Reading a nanobody's grip on a PaaI family thioesterase, one edit at a time

Target, a PaaI family thioesterase from Rhodovulum sulfidophilum (possibly one domain of it): MEIAERHSNAEGRMHGGVIASLLDAACGLPVRFIAPETDLVRAVTLTLSVSYIAAPKGPRVRATGRITGGGHRLVFSSGEVRDTDGRLIATATGSFKRLAPAAPGPTSKEPT
Binder at the outset, a nanobody of 112 residues: EVQLVESGGGLVQAGGSLRLSCVASGITLEIAFIAWYRQPPGNERDWVATIRYDFLFYADSVKGRFTVSRDNAKNTLYLQMNSLEPEDTATYYCWDDKNNIWGQGTLVTVSS

Here is the predicted structure of the unmutated complex.
């Protein structure tokens, strides 16, 4: 994933908060898909443990994540961030809780 | 306050193309978890596509025909719809996961 420069300094250094946000997104996104994949579920992060391994050499990194275990409600994922040369920048493990499907929008408009 | 406004809907013949826009205020789309949904007349909503950062996911029914993109400077999300079929007729909404907010929708009608 490419990160917009406004959350990194002009010299391209990316701080740990941005890396953690990327890992939260990468680990959490697969959690939201349940078969059949016609709707997303909402989910919240319960834990995210990040290990910072190296400083990125520029503004661009790629974050990836995958489910590693769990069930329908409590799901575990792992993820990693690499720079454009493939160097490992950070890793994470996380746990997520699935919520009810997206609010119905107007499952109903309020009954009249 | 968060607000999402869809536009670009209209009448188009089968096989045609249309681009929808979703303009956001009160959130920064670059970092938001945003999805496109559609609601066919008389039917339940269906998830269409999701973007967060550069993570893109599409429903199987639209893969290869629909493309999501984002203009961070305009804080606007786009849905490019190609090879439209009558089954794509629906009101299209964007949805912000964090705030659980829907736009007002834009109607797409695909005639045979």
């Amino acid at each position: 994933m490419e990160i917009a420069e406004r959350h990194s300094n002009a010299e391209g250094r990316m701080h740990g908060g941005v890396i953690a946000s990327l890992l939260d997104a990468a680990c959490g996104l697969p959690v939201r898909f349940i078969a059949p994949e016609t709707d997303l579920v909402r989910a919240v992060t319960l834990t995210l443990s990040v290990s910072y391994i190296a400083a990125p050499k520029g503004p661009r990194v790629r974050a990836t994540g995958r489910i590693t275990g769990g069930g329908h409600r409590l799901v575990f994922s792992s993820g990693e961030v690499r720079d454009t040369d493939g160097r490992l920048i950070a890793t994470a493990t996380g746990s997520f809780k699935r919520l009810a499907p997206a609010a119905p929008g107007p499952t109903s408009k309020e009954p009249t | 306050e968060v607000q999402l406004v869809e536009s670009g809907g209209g009448l188009v013949q089968a096989g045609g193309s249309l681009r929808l826009s979703c303009v956001a205020s009160g959130i920064t789309l670059e970092i938001a978890f945003i999805a496109w949904y559609r609601q066919p007349p008389g039917n339940e909503r269906d998830w269409v596509a999701t973007i967060r950062y550069d993570f893109l996911f599409y429903a199987d029914s639209v893969k290869g025909r629909f493309t999501v993109s984002r203009d961070n400077a305009k804080n606007t999300l786009y849905l490019q719809m190609n090879s439209l079929e009558p089954e794509d007729t629906a009101t299209y909404y964007c949805w912000d996961d964090k705030n659980n907010i829907w736009g007002q929708g834009t109607l797409v009608t695909v005639s045979s």

Every structure and every outcome here comes from a computer model; nothing has been measured at the bench. Residues are numbered straight along each chain as shown, not by an antibody scheme.

The site on the target is a mix of greasy and charged. Helical residues L22, A25, A26 and L29 offer an apolar surface, with D24 and R32 adding charge nearby. Loop residues F33, T38, D39, L40 and R42 run alongside, and a second loop stretch, from P101 onward, forms another edge.

The starting nanobody meets the helical surface with its CDR2: Y53 rests on L22 and A25, F55 on A25, A26, L29 and A63, and F57 on L29 and F33. CDR1 adds F33, which sits against the target's L29, R32 and L40. CDR3 covers the loops, with W95 against R42 and A102, D97 in salt bridges with R32 and R42, and N100 against A103. Both chains have an F33, so the text always says whose it is.

Each mutant below starts from the running best, the strongest design so far. An edit is kept only if its mutant is predicted to bind better.

1. Would T28V and L56I, made together, tighten or loosen the grip on the target? Tighten it, the model predicts, by a plain margin. T28 is in CDR1 and L56 in CDR2, and neither has a steady contact with the target before or after the change. What moves is the pose: the binder's F55 now also reaches A10, and F57 reaches H7 and S8. Both new side chains are apolar and branched close to the backbone, but the contacts don't show how that would produce the shift, and nothing separates one edit from the other. V28 and I56 both go into the running best.

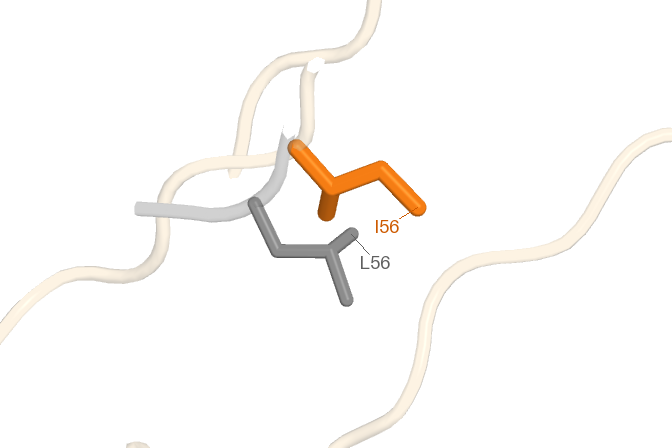
The L56I edit in close-up, with the old side chain in gray and the new one in orange; target residues are drawn in blue in these views, but none is close enough to appear here. In every panel, a dashed line is a polar contact in that particular model; the description keeps to bonds found in a majority of the models.

2. Can you tell me, please, whether binding to the target gets worse or better with the N100Y mutant? Worse, most likely, and by a wide margin. N100 is a CDR3 residue that rests on the target's A103. With tyrosine there, the model no longer settles on a trustworthy placement, so there are no new contacts to read. A likely reason is size: tyrosine is much bulkier than asparagine, and the space beside A103 may not admit it. The running best keeps N100.

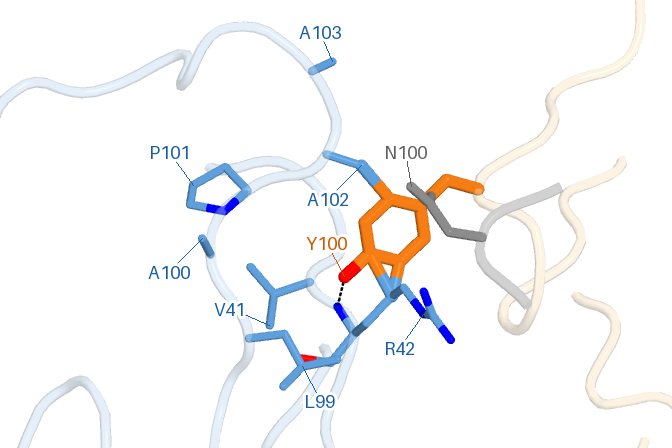
The N100Y edit in close-up, with target residues V41, R42, L99, A100, P101, A102 and A103.

3. Is this binder a worse binder after F57E and D97I than the running best is? Yes, it is predicted to bind far worse. In CDR2, F57 lies against the target's H7, S8, L29 and F33. In CDR3, D97 forms salt bridges with R32 and R42, and its backbone hydrogen-bonds to R42. The mutant has no reliable pose. The pair probably misplaces charge, putting a negative group among largely apolar neighbors and removing one that faced two arginines. Since the edits come together, the damage can't be divided between them. Neither is kept.

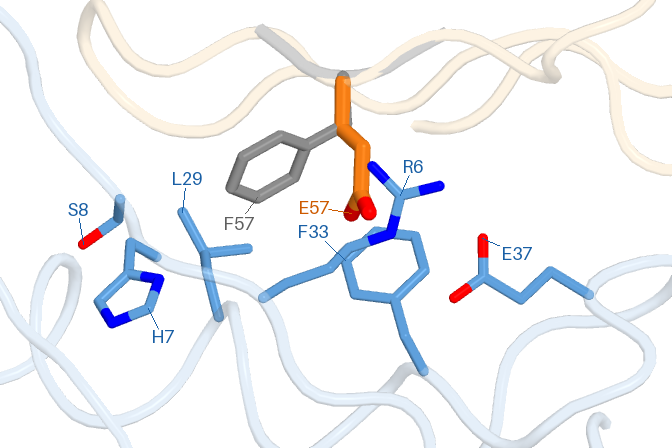
The F57E edit in close-up, the mutant laid onto the earlier design's pose, with target residues R6, H7, S8, L29, F33 and E37.

4. Is the F55Y mutant predicted to be the better binder here? No, it is predicted far worse. F55, in CDR2, has the widest set of contacts in the loop: S8, N9, A10, A25, A26, L29 and A63 on the target. Tyrosine keeps the aromatic ring and adds one hydroxyl, yet the model loses confidence in where the binder sits. The likely trouble is that this added polar group lands in surroundings made mostly of alanine and leucine. F55 stays.

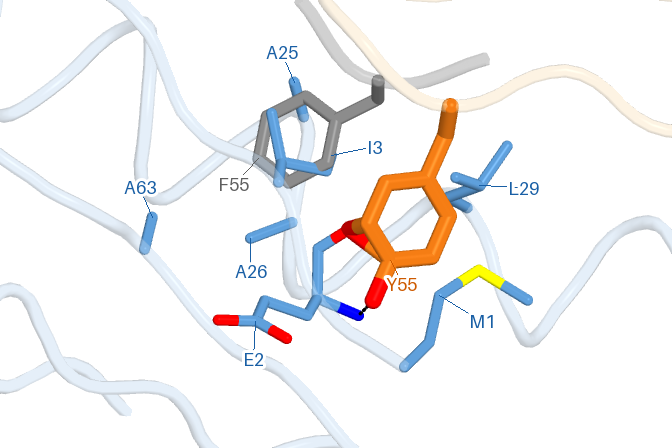
The F55Y edit in close-up, with target residues M1, E2, I3, A25, A26, L29 and A63.

5. Does F33Y hurt the binder's binding? Yes, the prediction is that it hurts badly. This is the binder's F33, in CDR1, which sits against the target's L29, R32 and L40. The edit again adds a single hydroxyl to a phenylalanine, and again no dependable pose comes back. The contact area includes two leucines, so a plausible reading is that the polar addition is poorly accommodated there, though without a pose this can't be checked. The running best keeps its phenylalanine.

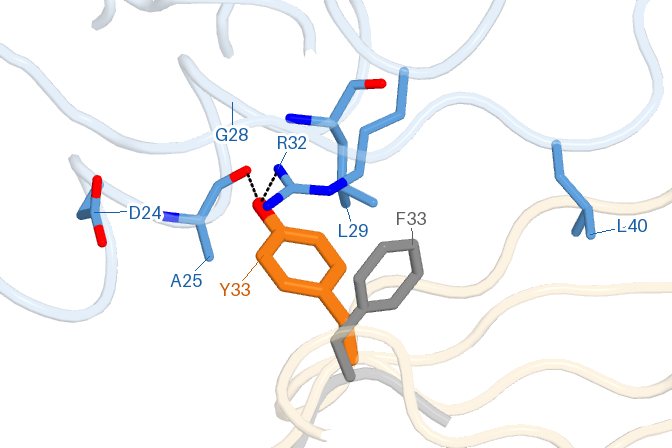
The F33Y edit in close-up, with target residues D24, A25, G28, L29, R32 and L40.

6. Explain how Y53H and W95R together change binding to the target. They erode it severely, by the model's estimate. Y53, in CDR2, touches S21, L22 and A25, while W95, in CDR3, covers R42 and A102. No confident arrangement survives the double change. One likely problem is charge, since R95 would bring a positive group toward the target's own R42. The share owed to Y53H remains unknown, because it is not tried alone. Both original residues stay.

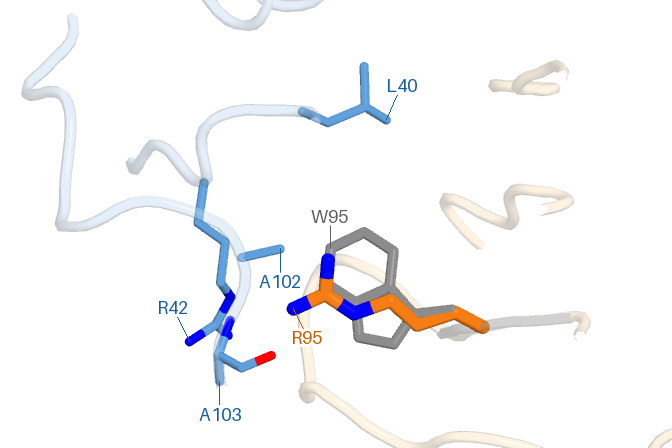
The W95R edit in close-up, the mutant laid onto the earlier design's pose, with target residues L40, R42, A102 and A103.

7. Would F55Q tighten or loosen the grip on the target? Loosen it, and greatly, according to the prediction. This returns to the CDR2 phenylalanine that nestles against S8, N9, A10, A25, A26, L29 and A63. Glutamine has no aromatic ring and ends in a polar amide, and the model can't place the resulting binder with confidence. As with tyrosine at this position, the simplest inference is that a polar group suits these mostly apolar surroundings poorly. F55 stays once more.

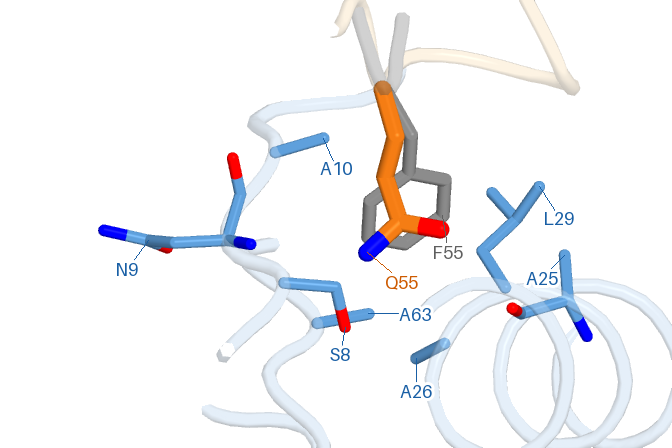
The F55Q edit in close-up, the mutant laid onto the earlier design's pose, with target residues S8, N9, A10, A25, A26, L29 and A63.

8. Can you tell me, please, whether binding to the target gets worse or better with the R52H mutant? Worse, most likely, by a plain margin. In the running best, R52 of CDR2 makes a salt bridge with D24 and lies against A25 and L29. H52 has only faint contact with D24 and A25. The pose shifts too: F55 gains I3 but loses A10 and A63, F57 loses H7, and D97 and N100 both move against R42. The lost salt bridge is the likeliest cost, as histidine is often uncharged. R52 is retained.

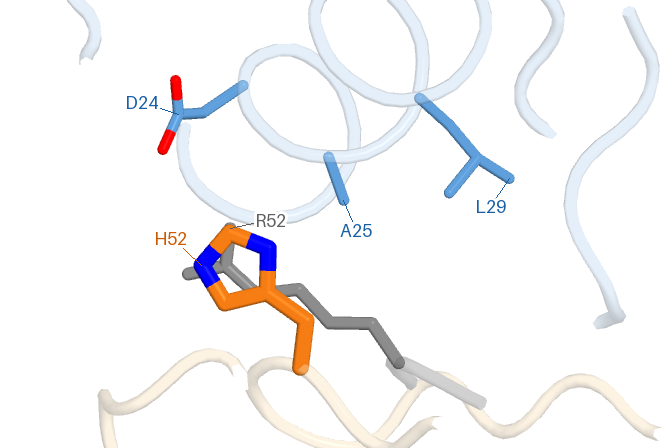
The R52H edit in close-up, with target residues D24, A25 and L29.

9. Is this binder a worse binder after T50W than the running best is? Yes, it is predicted to bind far worse. T50 opens CDR2 and makes one modest contact, with the target's L40. Tryptophan is the largest side chain there is, and putting it here leaves the model without a confident pose. The likely reason is simply bulk: a position that holds a threonine may lack room for a double ring. T50 stays in the running best.

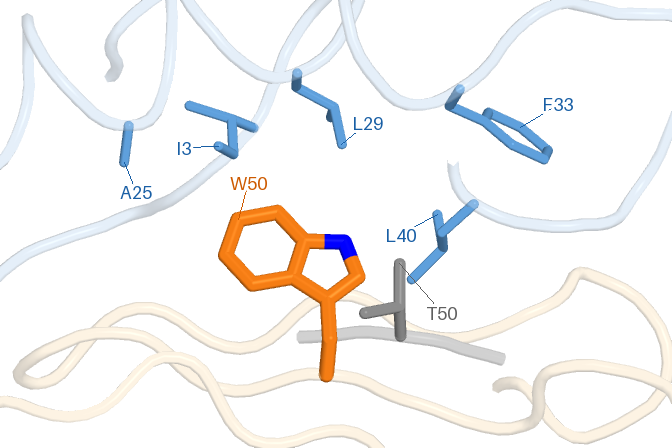
The T50W edit in close-up, with target residues I3, A25, L29, F33 and L40.

10. Is the mutant with Y53L and F55L predicted to be the better binder here? No, it is predicted worse, though a pose does survive. L53 keeps S21 but loses L22 and A25. L55 settles against I3, E5, L22 and A25, with a backbone hydrogen bond to E5, and gives up S8, N9, A10, A26, L29 and A63. Elsewhere, T50 loses L40 and F57 loses H7 and S8. Leucine is smaller than either aromatic residue, which may explain the thinner coverage. The two edits can't be told apart, and neither is kept.

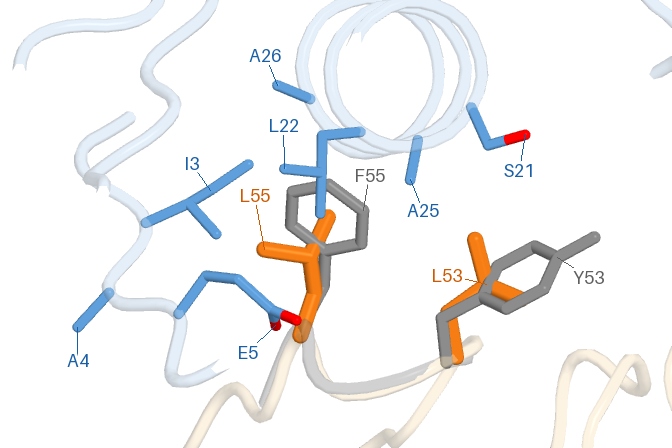
The F55L and Y53L edits in close-up, the old binder laid onto the new pose, with target residues I3, A4, E5, S21, L22, A25 and A26.

11. Does Y53N hurt the binder's binding? Yes, the model expects it to hurt, by a plain margin. Here the CDR2 tyrosine changes alone. Y53 covers S21, L22 and A25, whereas N53 manages only a weak touch on S21. The pose moves as well, and F55 loses A10 while F57 loses H7 and S8. Asparagine is small and polar, so the likely loss is the broad aromatic surface that tyrosine lays over this part of the target. Y53 stays.

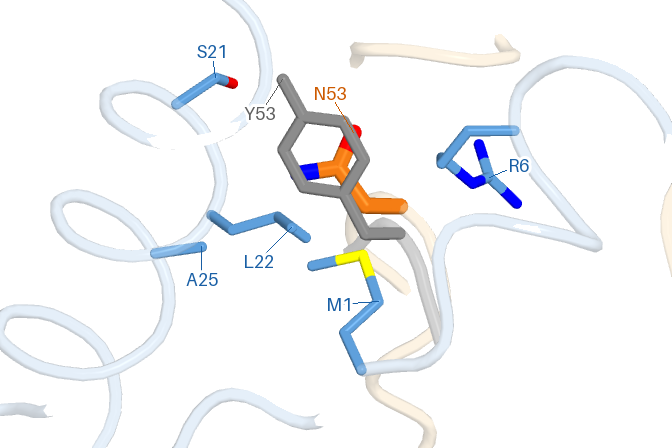
The Y53N edit in close-up, with target residues M1, R6, S21, L22 and A25.

12. Explain how T50H changes binding to the target. It weakens it, by a plain margin in the prediction. The local contacts alone would suggest otherwise: H50 keeps L40 and adds the target's F33, and N100 gains R42. Against that, the pose shifts, F55 loses A10, and F57 loses H7 and S8. Histidine's polar ring may be a poor match for the greasy L40 and F33, but that is a tentative reading. The running best keeps T50.

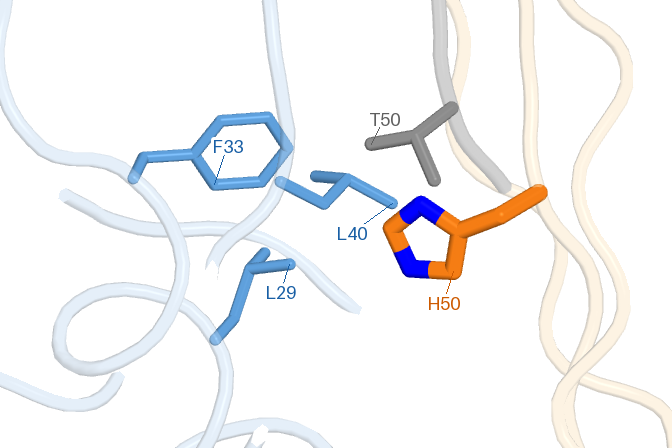
The T50H edit in close-up, with target residues L29, F33 and L40.

13. Would R52F tighten or loosen the grip on the target? Loosen it, by a large predicted margin. R52 still has its salt bridge with D24 in this running best, along with contacts to A25 and L29. Phenylalanine could in principle suit the apolar pair, but it carries no charge to answer D24, and that is the probable weakness. The model offers no confident pose to test the idea. R52 remains.

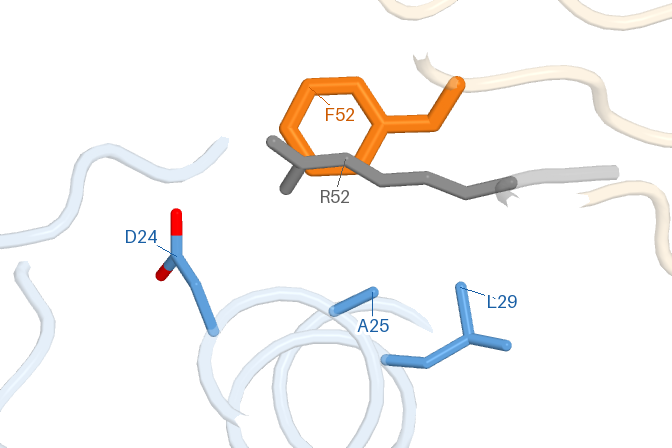
The R52F edit in close-up, with target residues D24, A25 and L29.

14. Can you tell me, please, whether binding to the target gets worse or better with the F57L mutant? Worse, most likely, by a plain margin. L57 holds on to L29 and F33 of the target but loses H7 and S8. The pose shifts, with N100 gaining R42 and F55 losing A10. Leucine is still apolar, so polarity isn't the issue; the smaller side chain without a ring probably covers less of the surface. F57 stays in CDR2.

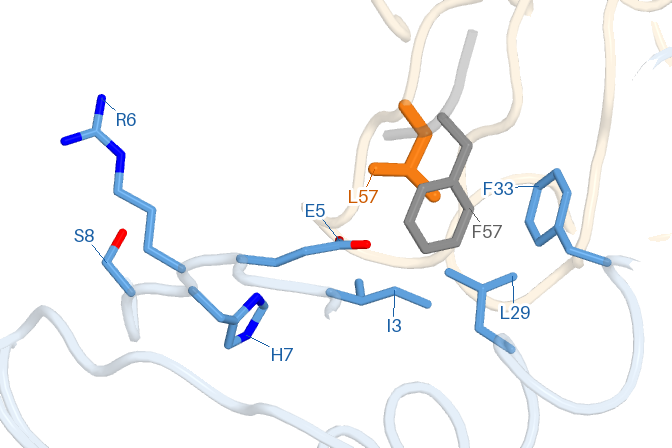
The F57L edit in close-up, with target residues I3, E5, R6, H7, S8, L29 and F33.

15. Is this binder a worse binder after T50I than the running best is? No, it is predicted to bind better, by a plain margin. I50 keeps L40 and adds L29, and a likely reason for the gain is that an apolar side chain of moderate size suits two leucines. The pose shifts around it. R45's backbone now hydrogen-bonds to T38 and D46 touches T38, while W47 loses its backbone hydrogen bond there. Y53 loses A25 and F55 loses A10. R52 ends up near the target's R32, two positive charges close together. I50 joins V28 and I56 in the running best.

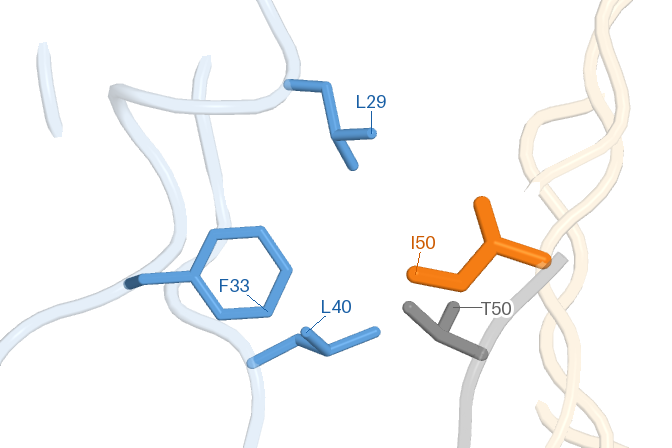
The T50I edit in close-up, with target residues L29, F33 and L40.

16. Is the mutant with F33L and N100M predicted to be the better binder here? No, it is predicted far worse. In the current pose the binder's F33, in CDR1, lies against R32 and L40, and N100, in CDR3, against R42 and A103. The mutant yields no confident pose. The changes trade an aromatic ring for a smaller side chain and a compact polar residue for a longer, greasy one, and either could plausibly be at fault. Together they can't be separated, and both are dropped.

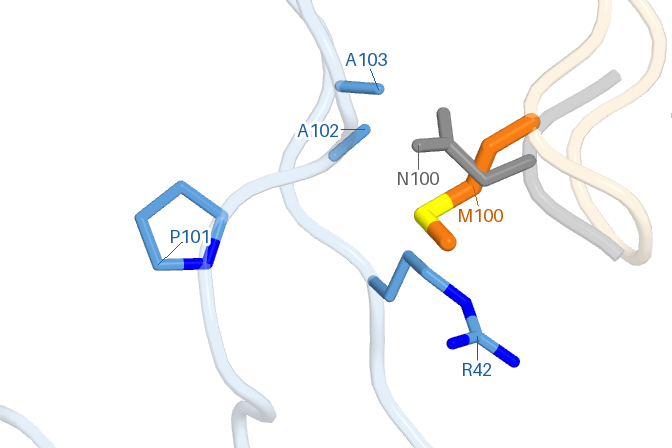
The N100M edit in close-up, with target residues R42, P101, A102 and A103.

17. Does R52H hurt the binder's binding? No, this time it is predicted to help, by a plain margin. The edit has been seen before, but its surroundings have changed: I50 is now in place, and R52 no longer pairs with D24 but sits near the like-charged R32. H52 instead rests on A25. Relief from that repulsion is the likely reason, as histidine is often neutral. H52 is carried forward.

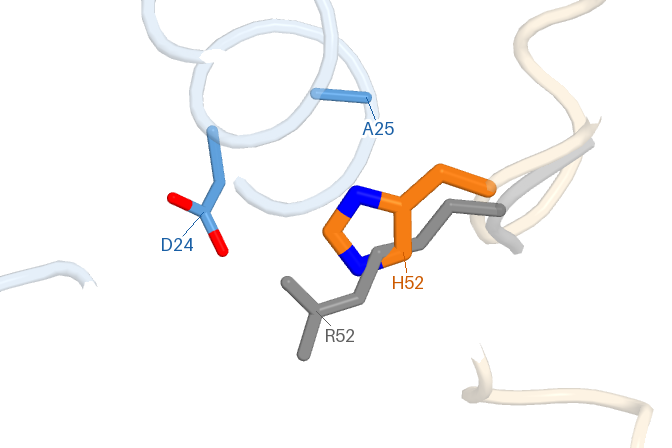
The R52H edit in close-up, with target residues D24 and A25.

This last mutant is the best design overall. It differs from the starting nanobody by T28V, T50I, R52H and L56I, and it is predicted to bind far better: EVQLVESGGGLVQAGGSLRLSCVASGIVLEIAFIAWYRQPPGNERDWVAIIHYDFIFYADSVKGRFTVSRDNAKNTLYLQMNSLEPEDTATYYCWDDKNNIWGQGTLVTVSS

Its modelled interface is confident. F55 still covers A25, A26, L29 and A63, and Y53 now hydrogen-bonds to D24. D54 forms a salt bridge with R6, R45 with D39, and E44 with K109. D97 keeps its salt bridges with R32 and R42.

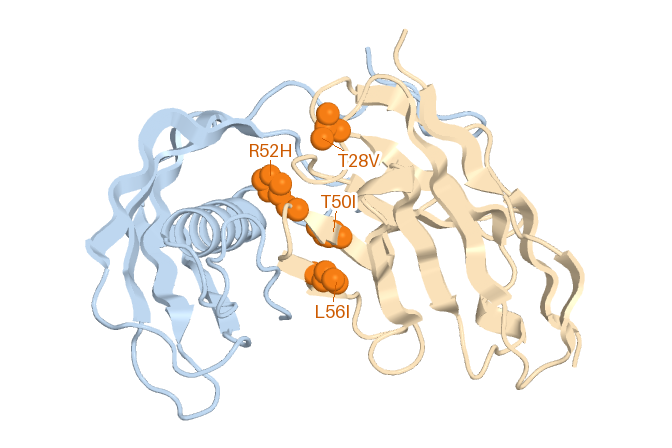
The whole final complex, with the target in pale blue, the binder in pale orange, and the side chains that differ from the start shown as orange spheres.

What does this target want from a binder? The predictions favor an aromatic, apolar core. At position 55, phenylalanine is preferred: tyrosine and glutamine each look far worse, and leucine looks worse in a pair. At 57, phenylalanine is favored over leucine, and glutamate fails alongside another edit. At 33, phenylalanine is favored over tyrosine, while leucine is tried only in a losing pair. Position 53 appears to want tyrosine, most clearly against asparagine.

Position 50 calls for something apolar and mid-sized facing L29 and L40. Isoleucine is predicted to beat threonine, histidine does worse than threonine, and tryptophan does far worse.

Position 52 depends on its neighbors. Arginine is favored while it pairs with D24, and histidine once I50 is present and R32 is close. It is worth retesting an edit after the pose around it has moved.

In CDR3, N100 seems to need to stay compact, since tyrosine fails alone and methionine fails in a pair. D97 and W95 look well matched to the arginines and to R42 with A102, respectively, but each is tested only in company, so their importance is inferred.

The things to avoid are polar additions to the phenylalanines at 33 and 55, oversized side chains at 50 and 100, and, more tentatively, new positive charge near R42. The gain from V28 and I56 remains unexplained by contacts, a reminder that residues away from the interface can matter too.